# Design review: a nanobody against competence protein TfoX

This site on TfoX, a competence protein from Alphaproteobacteria, poses a problem of mixed chemistry. A binder has to cover nonpolar side chains on a helix while accommodating an acidic loop, exposed backbone and several basic residues nearby. Covering nonpolar surface is generally favorable, but taking water away from a charged group has a cost.

Target sequence: MSDIIAWIEEALAPVGAVTSRAMMGGRTVYCDGIVFAIVADDELWFKADATSDAIWDEAGCDRFTYQMGEKTGTMNYRRAPGDVHDDPDAMRHWAKIAIAAGARGQLKKAKRR

Starting nanobody sequence: QVQLQESGGGLVQAGGSLRLSCAASGFTFSTASMGWYRQAPGKEREFVAAILSGGNTIYADSVKGRFTISRDNAKNTVYLQMNSLKPEDTAVYYCAAFTYTGGVASTYWGQGTQVTVSS

Backbone model:
């Protein structure tokens, strides 16, 4: 268990229940069952989408990328701004933007499991 | 067994108001996020509003300032107050519940209620 998940859980306690699930290369993070982040290689990435892209771009937050053999894949997740790690108000601010993206994204392939 | 039942839809003139309700059962309501989504004919279902277990609300930009989501945990019910309705709000409105149980994140949907806004 990385310290990042415990910190997210603590900072978001007034917002909702933080849970996580193991995935390839890291953990998927949920708030009240809404996916909003991944933790990979001890780095935090927030879920983004077309609606929030401008916000993340203005903040200078890089997109997540990964390697599958010779292919580079990407997911629209953004590197968390550094202040989220020391400031619970910053964590809540950015996490709420990500949670909104998660709620919007539940429409496409809402599958149980 | 999770059940979500929407009500309160109908025909309303542009500028009017409606209040949707969604009665929920089969899960622990007070610890779940609840949401409203809508689908117009020929379009994909889109997000309208959500309310987290802690009470924080999220709105689509197209409804912000006109719609208000709320919940009553004693009645296991989520509401959508829709004011200043426009013809483009015409859609089937679906209640959704977001749960995380036994390590599984799930989304449950109601049957939908029709809202028709005429000019």

All structures here are modeled, and every verdict on binding is a prediction drawn from a computed interface score, not a measurement. Numbering runs sequentially along each chain and follows no antibody scheme.

In the starting model, the binder's framework residues Y37, R45 and F47 and its CDR2 residues L52 and I58 lie against the target helix spanning I99 to L107. Binder S33 and S53 hydrogen-bond to the target's loop residue D32, while CDR3 covers target T19, Y30 and I34. Each round makes one substitution in the running best, initially the starting nanobody, and is compared with it.

## Round 1: S53H

S53H, in CDR2, is inferior by the score. Histidine keeps serine's backbone and side-chain hydrogen bonds to target D32 and adds packing against target G16, A17 and D32. However, binder G54 loses its backbone hydrogen bond with target V15, and binder S33 switches from the side chain of D32 to its backbone. The larger residue probably displaces the loop at a cost that the extra packing does not repay.

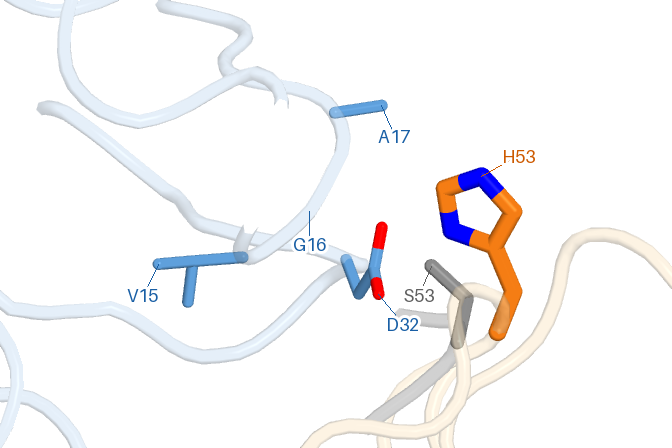
S53H, with the old side chain in gray, the new one in orange, and target V15, G16, A17 and D32 in blue. Each close-up shows one of several predicted models, with close polar atoms joined by dashes; the text counts only contacts that most of the models share.

## Round 2: T31K

With T31K in CDR1, predicted affinity is essentially unchanged. Threonine and lysine both only graze target D32, so the added positive charge forms no salt bridge. Binder S33 gains some packing on D32 without evident benefit, and T31 stays.

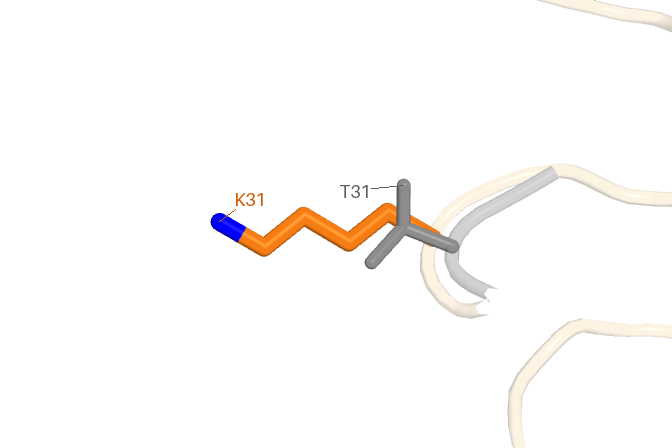
T31K, with no target residue near enough to be drawn.

## Round 3: S106R

The CDR3 substitution S106R scores about level with the running best. Neither serine nor the much longer arginine makes a lasting contact with the target, which likely explains the indifference. The substitution is not kept.

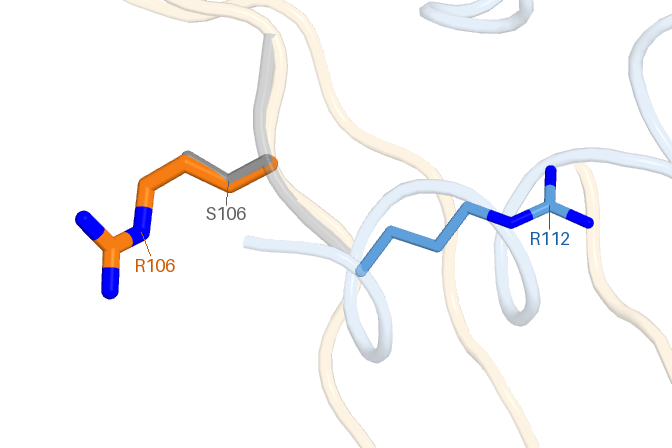
S106R, shown with target R112.

## Round 4: S53K

Predicted affinity decreases sharply with S53K. Serine holds target D32 through two kinds of hydrogen bond, whereas the lysine variant yields no reliable model of the complex, so its contacts cannot be read. Lysine might seem a natural partner for aspartate, but its length may be hard to fit at this CDR2 position.

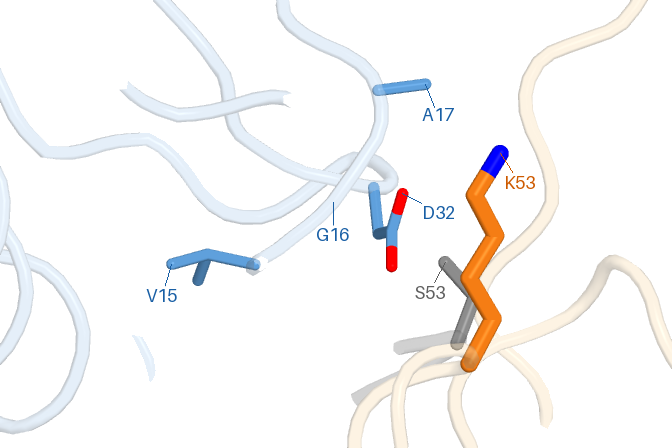
S53K beside target V15, G16, A17 and D32.

## Round 5: S106N

S106N makes no appreciable difference to the score. Asparagine, like serine and arginine, finds no stable partner on the target from this part of CDR3. The starting nanobody remains the running best.

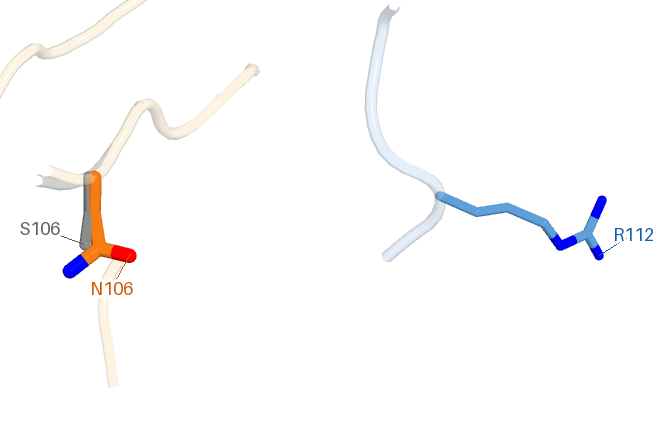
S106N, shown with target R112.

## Round 6: N56Y

N56Y, in CDR2, is superior by the score and becomes the running best. Asparagine hydrogen-bonds to target K96; tyrosine gives up that bond and rests against both K96 and target V15. Binder S33 also moves its hydrogen bond to the backbone of target D32. The gain plausibly comes from a side chain long enough to cover nonpolar surface on V15 and the lysine's hydrocarbon stem.

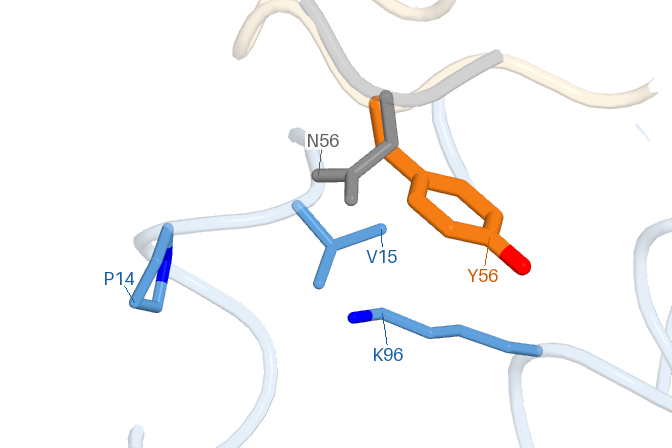
N56Y with target P14, V15 and K96.

## Round 7: V104R

Predicted affinity increases with V104R in CDR3, and it is carried forward alongside N56Y. Neither valine nor arginine contacts the target consistently. The only contact gained over the running best is between binder W109 and target A110, one also seen in the starting model. The contacts do not clearly explain this improvement.

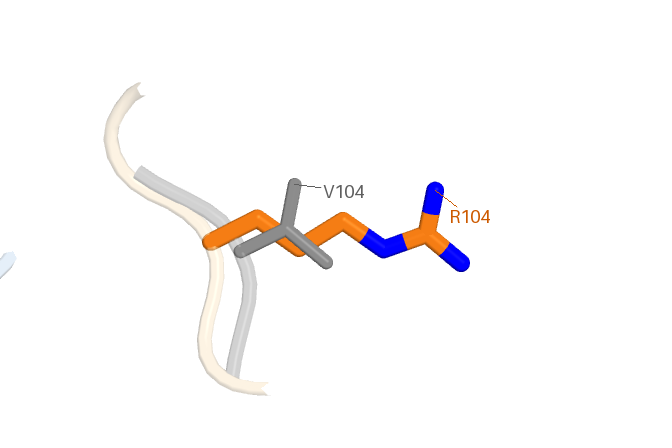
V104R, with no target residue within drawing distance.

## Round 8: Y100R

By the score, Y100R in CDR3 is inferior to the running best. Tyrosine lies against target T19 and Y30 and hydrogen-bonds to the backbone of target S20. Arginine retains only the T19 contact. The penalty could reflect the lost interactions, or the cost of placing a long, positive side chain near target R21.

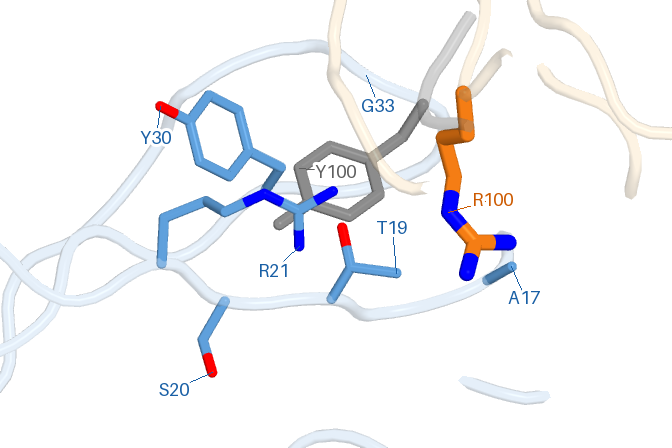
Y100R among target A17, T19, S20, R21, Y30 and G33.

## Round 9: S33D

S33D, in CDR1, is far inferior by the score. In the running best, serine hydrogen-bonds to target D32 and touches target I34. With aspartate, the binder cannot be placed with confidence. A likely cause is repulsion between two carboxylates forced together in a partly buried spot.

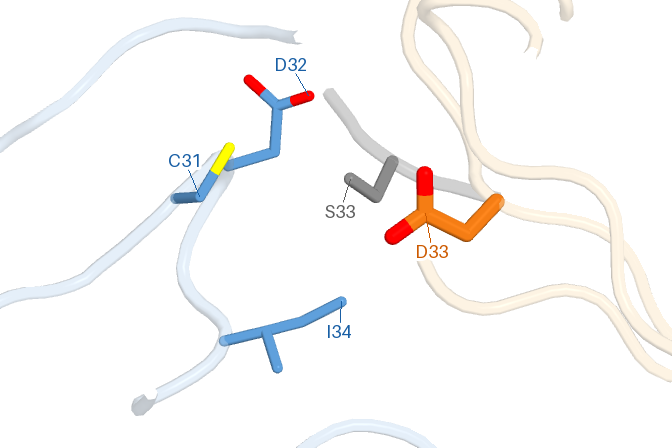
S33D beside target C31, D32 and I34.

## Round 10: Y100A

Y100A leaves predicted affinity about where it is, and tyrosine is retained. Alanine gives up the ring's packing and the hydrogen bond to target S20, and only brushes target T19, D32 and G33. Those tyrosine contacts therefore seem to bring little net benefit. This suggests that Y100R suffers from the arginine itself more than from the missing ring.

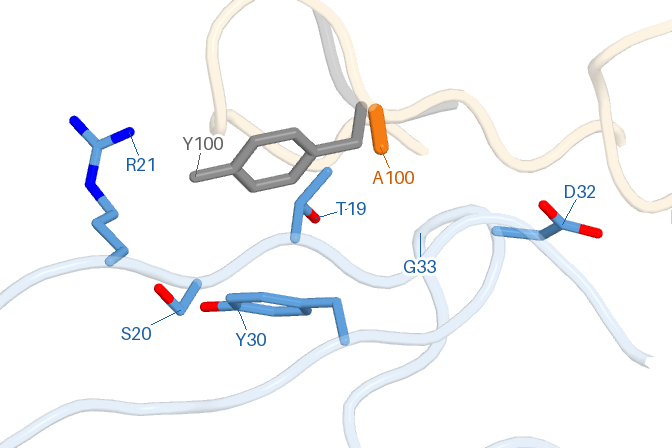
Y100A among target T19, S20, R21, Y30, D32 and G33.

## Round 11: T99D

The score holds roughly steady with T99D in CDR3, which is not adopted. Threonine skims target D32 and G33, and aspartate skims only G33. Binder S33 gains a backbone hydrogen bond with D32 and binder L52 gains packing on it, to no net effect. An acid is presumably tolerated here because it is less closely engaged with D32 than at binder position 33.

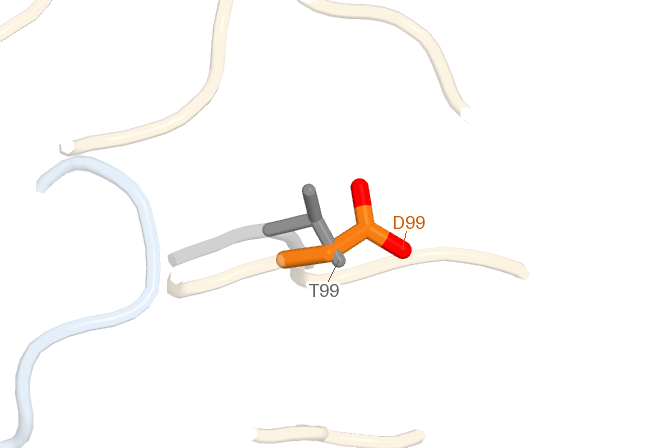
T99D, with no target residue close enough to appear.

## Round 12: S33A

S33A increases predicted affinity and joins N56Y and V104R in the running best. This CDR1 residue loses its hydrogen bond to target D32, and its methyl group sits against D32 and target I34. Binder W109 also loses its contact with target A110. One reading is that the serine's hydrogen bond does not repay the cost of burying its hydroxyl, so a small nonpolar group suits the space beside I34 better.

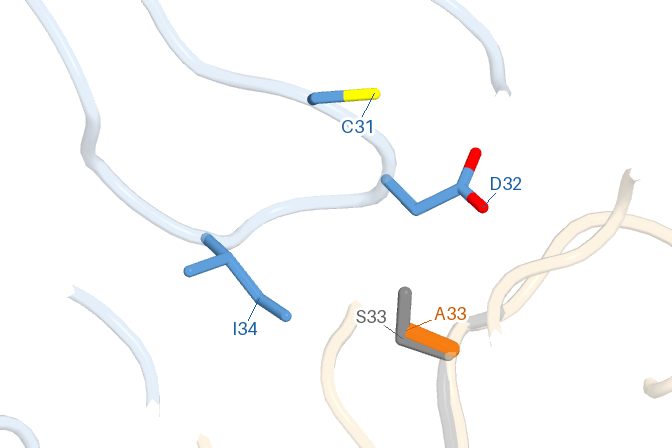
S33A beside target C31, D32 and I34.

## Round 13: S53K

Made on the current running best, S53K is inferior by the score, though less severely than in round 4. Lysine packs against target A17 and D32 and keeps the backbone hydrogen bond to D32, but no salt bridge replaces serine's side-chain bond. Binder L52 gains contact with D32, while binder G54 loses its bond to target V15, as it does with S53H. This again points to bulk disturbing the CDR2 loop.

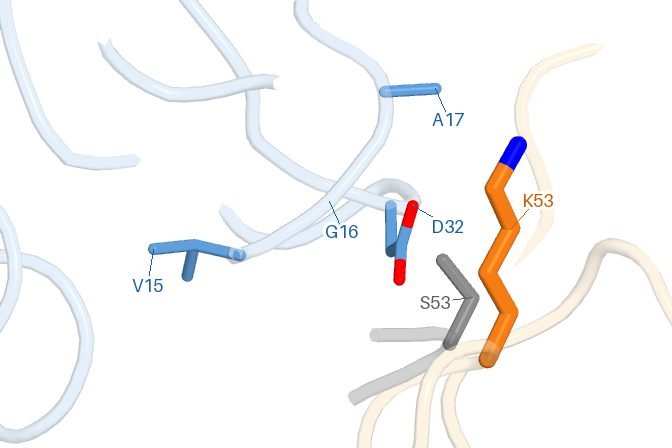
S53K with target V15, G16, A17 and D32.

## Round 14: Y56Q

Y56Q is on a par with the running best by the score, so tyrosine stays. Glutamine preserves the packing on target V15 and K96 and adds a hydrogen bond to K96. An aromatic ring thus appears unnecessary at this CDR2 position. What tyrosine and glutamine share, and asparagine lacks, is that packing.

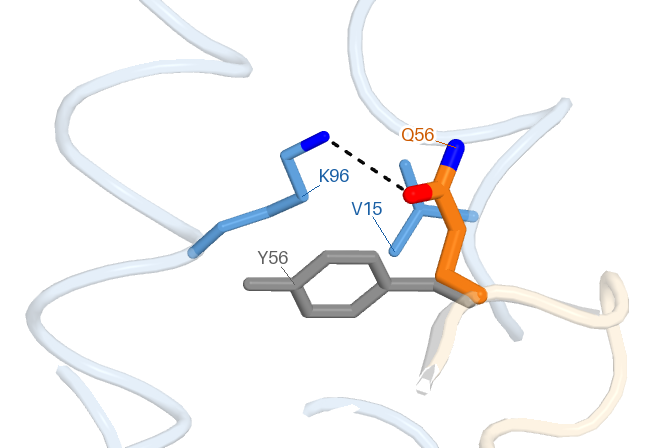
Y56Q with target V15 and K96.

## Round 15: A32Y

Predicted affinity decreases with A32Y in CDR1. Alanine has only marginal contact with target D32, and tyrosine adds little beyond a glancing touch on target G33. Binder L52 gains packing on D32. These contacts do not account for the decrease, although the large ring might strain the binder's own loops.

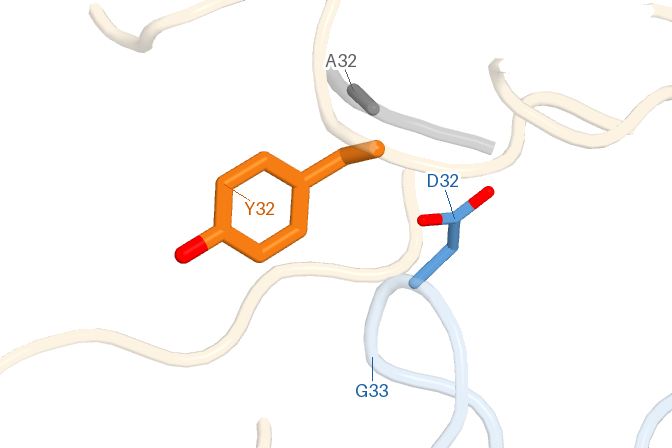
A32Y near target D32 and G33.

## Round 16: G54I

G54I, in CDR2, produces no clear change in predicted affinity and is not kept. Glycine's backbone hydrogen bond with target V15 gives way to isoleucine packing on target P14 and V15, and binder L52 gains contact with target D32. The new packing may roughly offset the lost bond.

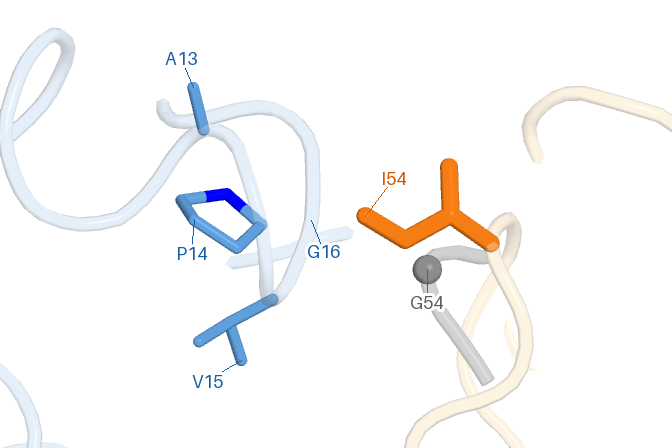
G54I beside target A13, P14, V15 and G16.

## The resulting design: S33A, N56Y and V104R

The overall best carries S33A, N56Y and V104R. It is far superior to the starting nanobody by the score, and its interface is modeled with confidence.

Final sequence: QVQLQESGGGLVQAGGSLRLSCAASGFTFSTAAMGWYRQAPGKEREFVAAILSGGYTIYADSVKGRFTISRDNAKNTVYLQMNSLKPEDTAVYYCAAFTYTGGRASTYWGQGTQVTVSS

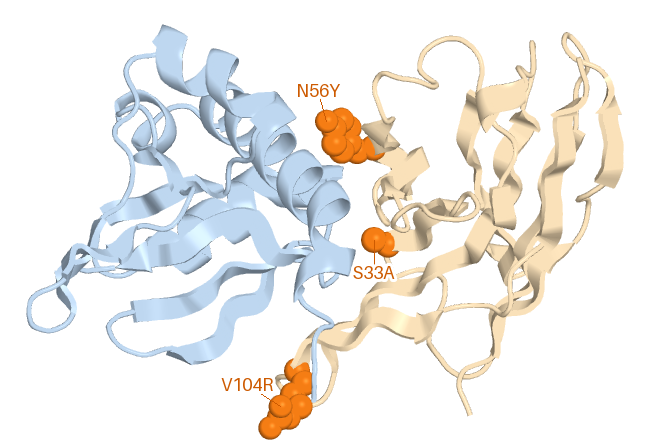
The whole final complex, with the target in pale blue, the binder in pale orange and the side chains that differ from the start as orange spheres.

## What this target wants from a binder

The predictions favor a largely nonpolar cover for the target helix. Binder Y37, R45 and W109 meet target L107, binder F47 meets target A103 and R104, and binder L52 and I58 meet target I99. Binder F98 spans target I34 and Q106, and binder A105 rests on target Y30. None of these positions is varied here, so their importance is inferred from the model alone.

Around target D32, the predictions favor small, uncharged binder residues: alanine at 32 and 33, and serine at 53, which bonds to D32 through both backbone and side chain. At binder position 56, they favor enough reach to pack on target V15 and K96, which tyrosine and glutamine both supply. Arginine is preferred to valine at binder position 104 for unclear reasons, despite lying near the like-charged target R21 in the final model. Binder positions 31, 54, 99 and 106 tolerate the substitutions tried, and position 100 accepts alanine as well as tyrosine.

The predictions argue against aspartate at binder position 33, histidine or lysine at 53, tyrosine at 32 and arginine at 100. Near target D32, they reward a compact fit more than an opposite charge.